The starting design was a 65-residue minibinder that lay against its target, the antitermination protein NusG from Flavobacteriaceae, mainly through its third and fourth helices and the loop joining them.

Target sequence: MIKNFPKGWHVLYVKSRHEKKVHDLLLDVSLDSFLPMIKTTRKWSDRMKTSLKPLFPSYVFVNIKSSRDFHKALSVRSEGSFVRFGTKYARVSETDMCLIKLLTSSTSIKDVEVGVDLPLEGSFKVVNEGALLGLKCKVLNVNNKNKIVVRIESIQQNICVTIPVSYLSDLKTAV

Starting design: MEEKIKAMMKRFGYTDEDFERIKRNHPEELELLKELIRLARDDEDEDFALMLVLEEVEEAEEAAQ

Folding the sequences together gives this model.
């Protein structure tokens, strides 16, 4: 019996700055593909410039539901390969997919930073109401009380974001 | 190619009789597996392809019972 070899969401590692191209190629072959994008703002001389960048550089998410889906994914002409942790493919849970989609679709979430350390102290909190219902995070225990760290366990990534101060009252200790 | 697939299947606890059953009853799936192995970049891609195809074959055989 083949145990626990997963149909589901995976991460395709692609060349930097090729994420949109590969995402579009995957859609063209009718694969279920997701490329999480965030807005970034930079100062340029006297003005602010806003651009969209991949939340996770070089990562494109693809849902492999069958061997034919895997064939399509391998047939896309790119420098991509499936991400692994050790010898196992990095499978992204539906919960983590929902978290990523929530973080990238909200207009209230700002200052997104990937790769931060997860605070050692404190318990996980869960958003109990509102637009971010179900988001699991830790609150940073320093001067920035409206910053939270969200752990995306499936891809071993931490994301620090700024949320509206009013949302802090919606956080409850995770049980 | 067939000998390679048989060797791969043995590592996962399948027999040569299992391979012959798949060849007889699931020829389209076997051909897809061969193509996936040709596209694979390393042993992990090959193993992933094998596991996907074998799972689908087992599901199809259960549904036919």
């Amino acid at each position: 019996m083949i145990k626990n070899f997963p149909k589901g969401w995976h991460v395709l590692y692609v060349k930097s700055r090729h994420e949109k191209k590969v995402h579009d190629l995957l859609l063209d072959v009718s694969l279920d593909s997701f490329l999480p994008m965030i807005k970034t703002t930079r100062k340029w001389s006297d003005r602010m410039k806003t651009s969209l960048k991949p939340l996770f550089p070089s990562y494109v998410f693809v849902n492999i539901k069958s061997s034919r889906d895997f064939h399509k994914a391998l047939s896309v002409r790119s420098e991509g390969s499936f991400v692994r942790f050790g010898t196992k493919y990095a499978r992204v849970s539906e919960t983590d997919m929902c978290l990523i989609k929530l973080l990238t679709s909200s207009t209230s979430i700002k200052d997104v930073e990937v790769g931060v350390d997860l605070p050692l102290e404190g318990s996980f909190k869960v958003v109990n109401e509102g637009a971010l219902l179900g988001l699991k995070c830790k609150v940073l225990n320093v001067n920035n009380k409206n910053k939270i760290v969200v752990r995306i366990e499936s891809i071993q990534q931490n994301i620090c974001v700024t949320i509206p101060v009013s949302y802090l009252s919606d956080l409850k200790t995770a049980v | 190619m067939e000998e390679k697939i048989k060797a791969m299947m043995k590592r996962f606890g399948y027999t040569d009789e299992d391979f012959e059953r798949i060849k007889r009853n699931h020829p389209e799936e076997l051909e897809l597996l061969k193509e996936l192995i040709r596209l694979a970049r390393d042993d992990e891609d090959e193993d992933f392809a094998l596991m996907l195809v074998l799972e689908e074959v087992e599901e199809a055989e259960e549904a036919a019972q």

On helix 3, the binder's Leu32, Glu35, Leu36 and Leu39 covered a target helix bearing Ser67, Arg68, Phe70, His71 and Leu74. From helix 4, Phe48, Ala49 and Leu52 also met Phe70. Around this patch, the binder's Asp42 and Asp45 formed salt bridges with target Arg84, and its Glu56 hydrogen-bonded to Ser67. All structures and binding effects here were computed, not measured, and could be mistaken. Each variant was made from, and compared with, the best design so far, called the reference.

Binding under E44L+F48A was predicted to be severely impaired, and the model could not place the variant reliably. The binder's Phe48 had nestled among target Pro6, His10, Phe70 and Tyr89, while Glu44 had rested against Arg84. Alanine cannot fill the space of an aromatic ring, which is a plausible explanation, although the change at 44 may have contributed.

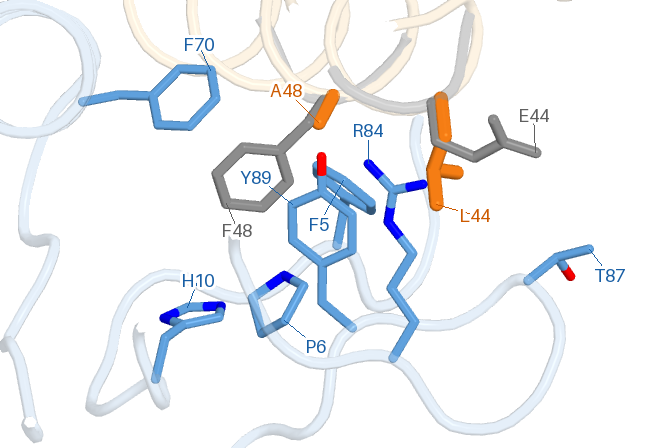
E44L+F48A laid onto the earlier pose near target Pro6, His10, Phe70, Arg84 and Tyr89, with old side chains gray, new ones orange and target residues blue. Throughout, dashed lines are the polar contacts of just the one model drawn; the text goes by what most predictions agree on, which may be fewer bonds.

By the model's reckoning, L36I+E44G was a stronger binder, and it became the reference. Ile36 kept leucine's contacts with target Phe70 and His71 and also reached Ser67. Gly44 gave up the packing against Arg84 but retained the hydrogen bond to Tyr89, which came from its backbone. The branched isoleucine may have fitted the target helix better, but the two substitutions were not tested separately.

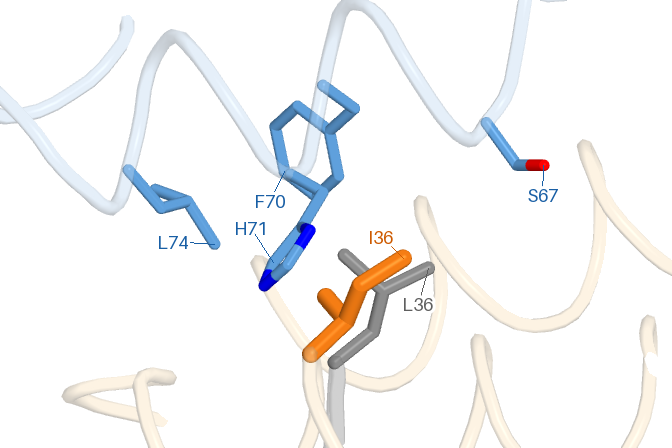
L36I beside target Ser67, Phe70, His71 and Leu74.

Introducing L32R+I36L brought a predicted decline in binding. Leu32 had packed against target Ser67, Arg68 and His71. Arginine kept only Ser67 and put a positive charge near Arg68, where repulsion would be expected. Returning to leucine at 36 also cost that position its contact with Ser67, so either change could have mattered.

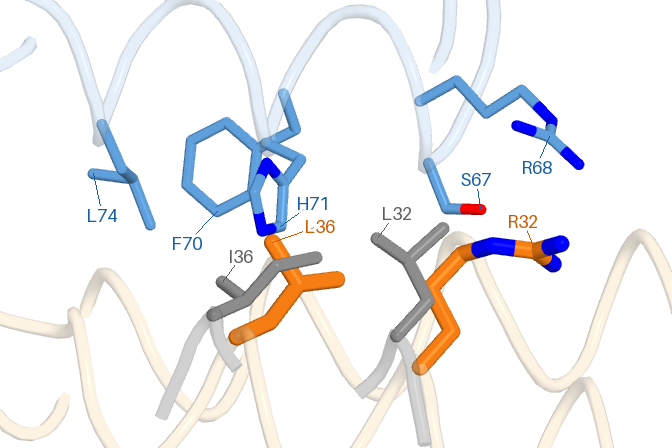
L32R+I36L with target Ser67, Arg68, Phe70 and His71.

Predicted binding under G44Y+E56L was greatly weakened, with no trustworthy pose. Glu56 had hydrogen-bonded to target Ser67, including its backbone, and a leucine side chain can make no such bonds. Tyrosine meanwhile added a large ring where the binder's backbone met Tyr89. Lost bonding and crowding were both possible causes.

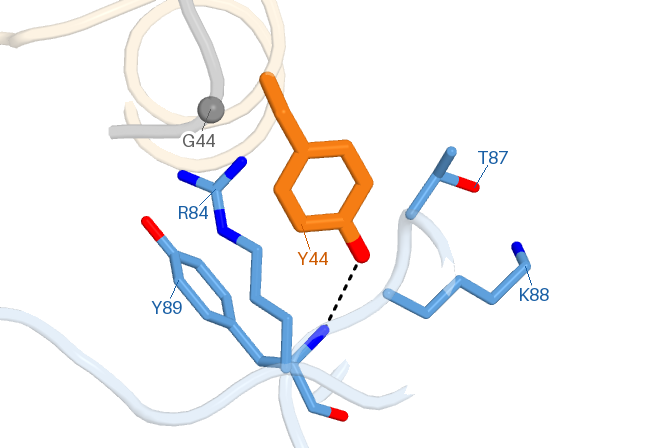
G44Y near target Arg84, Thr87, Lys88 and Tyr89.

The model rated I36Y+G44Q a far weaker binder than the reference and found no convincing placement for it. Ile36 had sat against target Ser67, Phe70 and His71, where tyrosine may have been too bulky. Glutamine's share was uncertain, since the similarly sized glutamate had been accommodated at 44 in the starting design.

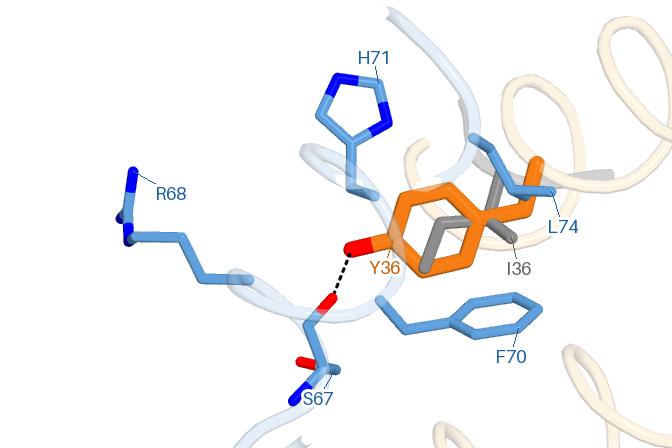
I36Y facing target Ser67, Phe70, His71 and Leu74.

With E62D came no appreciable shift in predicted binding, and the reference stood. Neither acid at this position, near the end of helix 4, made a lasting contact with the target. The binder's Glu35 lost its packing against His71, apparently at little cost.

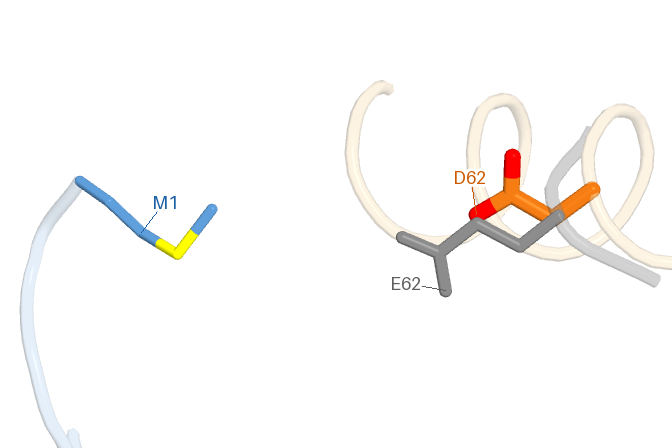
E62D shown with target Met1.

Binding under A49G was predicted to improve, and this variant became the reference. Ala49 had packed against target Phe70, whereas glycine only grazed it. Elsewhere, the binder's Leu39 gained a backbone hydrogen bond to Arg77 and Leu52 reached Phe5, while some other packing was lost. Glycine usually destabilizes a helix, but removing the methyl group may have let this one settle more favorably around Phe70.

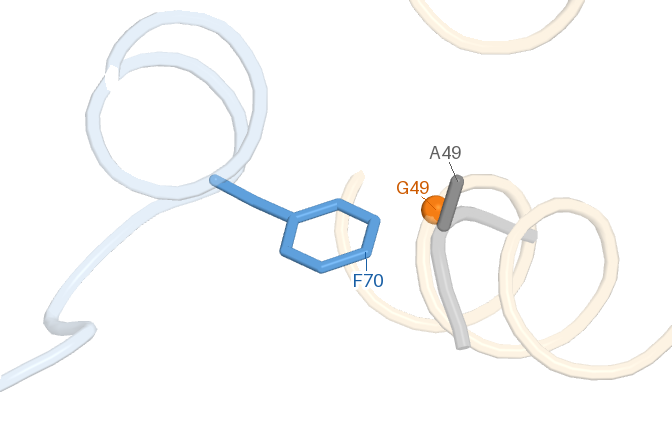
A49G next to target Phe70.

In the model's estimate, I36S+L50W bound much more weakly, and its position on the target was unresolved. Serine put a small polar group where isoleucine had covered target Phe70 and His71. Leu50 had only brushed the target's Ile2, so a bulky tryptophan there may instead have disturbed the binder's own packing.

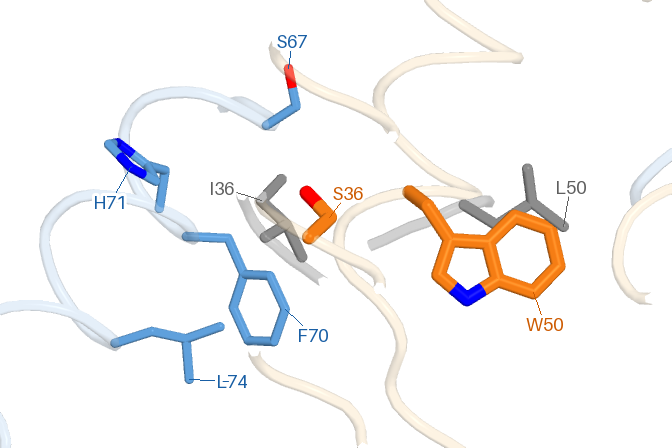
I36S+L50W laid onto the earlier pose, with target Ser67, Phe70, His71 and Leu74.

Introducing D42L gave a fall in predicted binding. The binder's loop residue Asp42 had formed a salt bridge with target Arg84, which leucine scarcely touched, and the backbone bond from Leu39 to Arg77 also disappeared. Because this substitution came alone, it was good evidence that aspartate suited the position, probably through its charge.

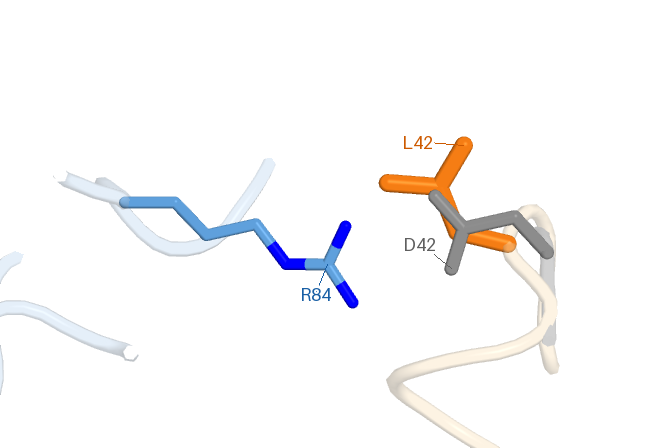
D42L opposite target Arg84.

Binding under M51Y+E58F was predicted to be essentially preserved, so the reference was kept. Met51 had packed against target Ile2 and Phe5, but tyrosine made only glancing contact with Phe5, and Phe58 found no stable partner. The binder's Glu55 gained a salt bridge to Lys7. Either such gains compensated, or packing on the target's N-terminal stretch was worth little.

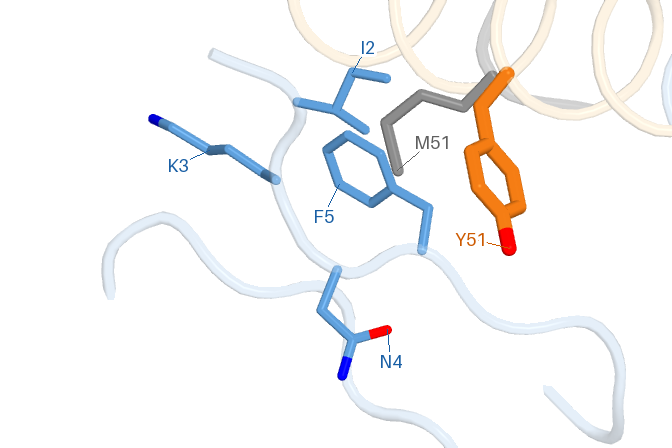
M51Y alongside target Ile2, Lys3, Asn4 and Phe5.

By the model's account, F12Y+L32K was a weaker binder than the reference. On helix 1, tyrosine lost the contact Phe12 had made with target Ile2. Lys32 hydrogen-bonded to Ser67 but abandoned leucine's packing against Arg68 and His71. As with arginine earlier, a positive side chain seemed a poor replacement for a hydrophobic one beside Arg68.

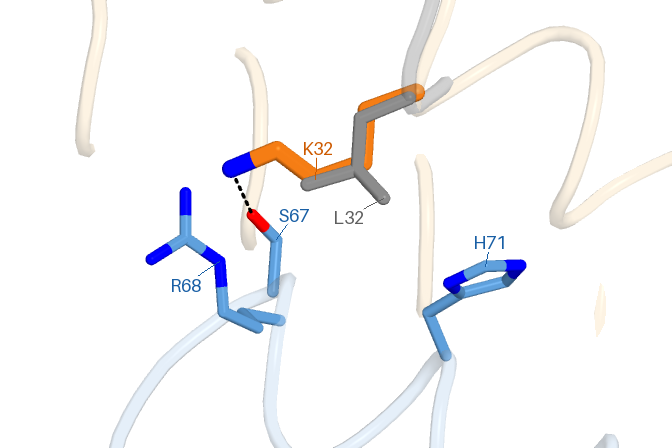
L32K with target Ser67, Arg68 and His71.

Introducing D45E+E58K yielded a predicted improvement, and the pair was carried forward into a new reference. Asp45 had formed salt bridges with target Arg77 and Arg84. Glutamate, longer by a methylene group, kept the Arg77 bridge and the backbone bond to Tyr89 and now packed against Phe70, while giving up Arg84 and the other bond to Tyr89. Lys58 made no persistent contact. That pointed toward position 45, although an indirect effect of the charge reversal at 58 could not be excluded.

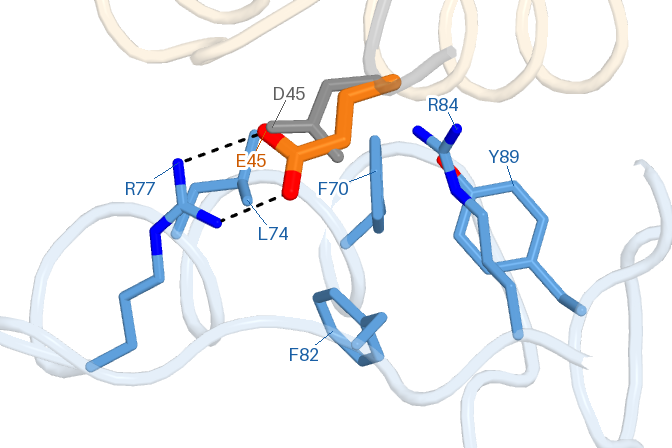
D45E among target Phe70, Arg77, Arg84 and Tyr89.

Modelled binding under E45P+G49D was badly impaired, and no dependable pose emerged. Proline removed the charge that had paired with target Arg77, and it lacks the backbone NH with which other residues donate hydrogen bonds. Aspartate placed a charge right by the ring of Phe70. Either could have disrupted the interface.

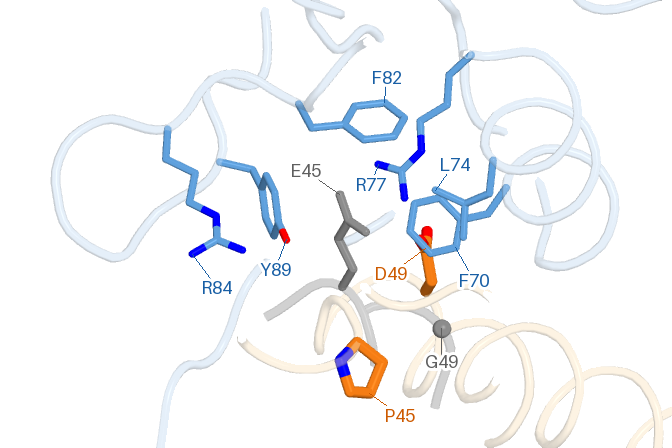
E45P+G49D laid onto the earlier pose, near target Phe70, Arg77, Arg84 and Tyr89.

The model judged L52M+E56H a weaker binder than the reference. Met52 still packed against target Ser66, Ser67 and Phe70, exchanging Pro6 and Lys7 for Phe5 and Ile64. His56, however, made no steady contact, so glutamate's hydrogen bonds to Ser67 were gone. That loss seemed the likelier cause, and it agreed with the earlier variant carrying leucine at 56.

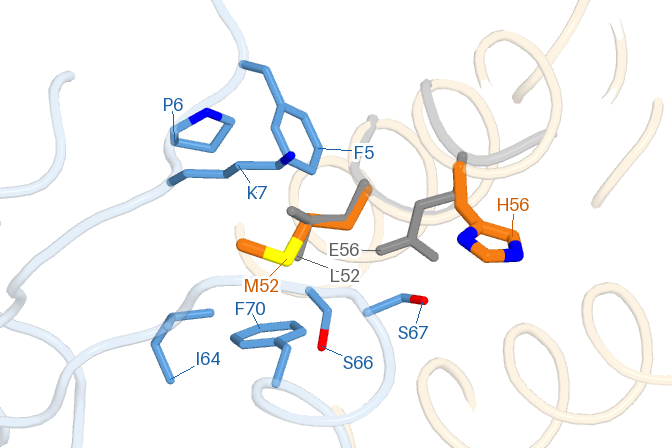
L52M+E56H with target Phe5, Pro6, Ser66, Ser67 and Phe70.

Introducing F12Y+R41K left predicted binding about the same, and the reference remained. Neither ring at 12 had a lasting target contact. Arg41 had hydrogen-bonded to the backbone of target Ser78 and Gly80, and lysine bonded to that of Glu79 and Gly80, both despite the nearby positive charge of Arg77. The tolerance of F12Y here also suggested that L32K had caused the earlier decline, though the reference had since changed.

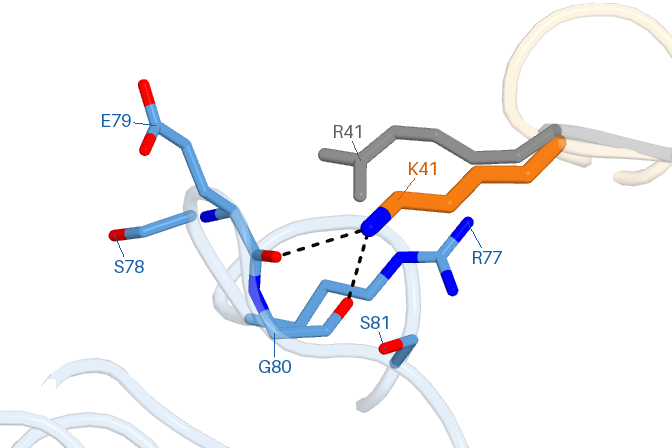
R41K against target Arg77, Ser78, Glu79 and Gly80.

Binding under D42E+G49H was predicted to be drastically reduced, with no credible placement on the target. Glutamate kept the charge with which Asp42 had engaged target Arg84, though it altered the reach. Histidine put a ring where glycine had lain beside Phe70. Crowding at 49 was the more natural inference, but the pair was not separated.

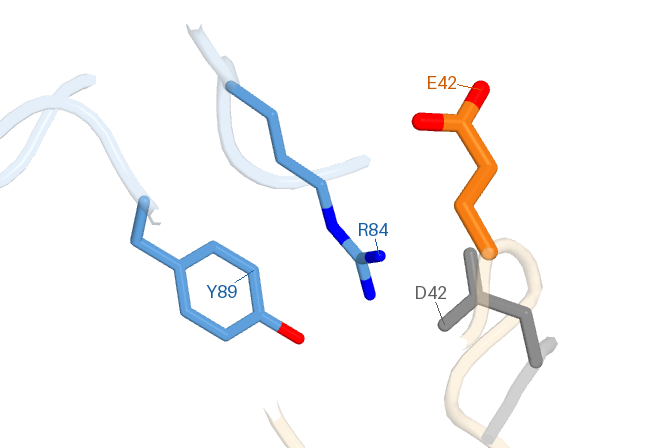
D42E near target Arg84 and Tyr89.

The best design overall therefore carried L36I+E44G+D45E+A49G+E58K. It was predicted to bind far better than the starting design, with a confidently modelled interface.

Final design: MEEKIKAMMKRFGYTDEDFERIKRNHPEELELLKEIIRLARDDGEEDFGLMLVLEEVKEAEEAAQ

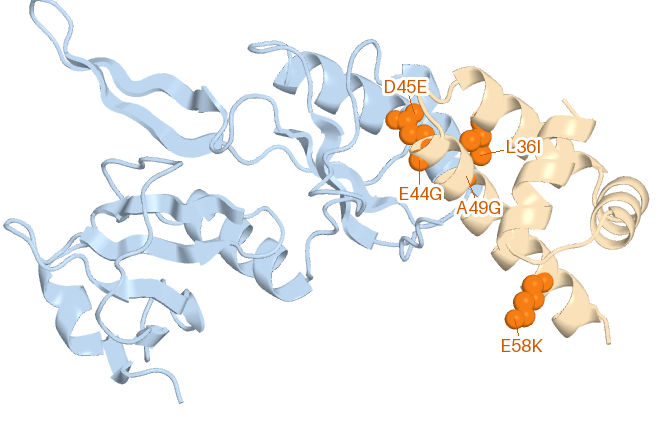
The final complex, with the target pale blue, the binder pale orange and side chains that differ from the start as orange spheres.

Taken together, the predictions favored a hydrophobic cover for the target surface around Phe70 and His71: leucine at binder positions 32, 39 and 52, isoleucine at 36 and an aromatic ring at 48. Glycine was preferred at 49, beside Phe70, and was part of an improved pair at 44. Around that core, they favored aspartate at 42 for target Arg84, glutamate at 45 for Arg77 and Phe70, glutamate at 56 for Ser67, and either arginine or lysine at 41 for the backbone near Gly80. Positions 12, 51, 58 and 62 tolerated the changes tried in at least one variant each.

The predictions argued against losing the acid at 42 and, less firmly because these changes came in pairs, against a positive charge at 32, a bulky or small polar residue at 36, a small one at 48, proline at 45, large or charged side chains at 49, and giving up the hydrogen bonds from 56.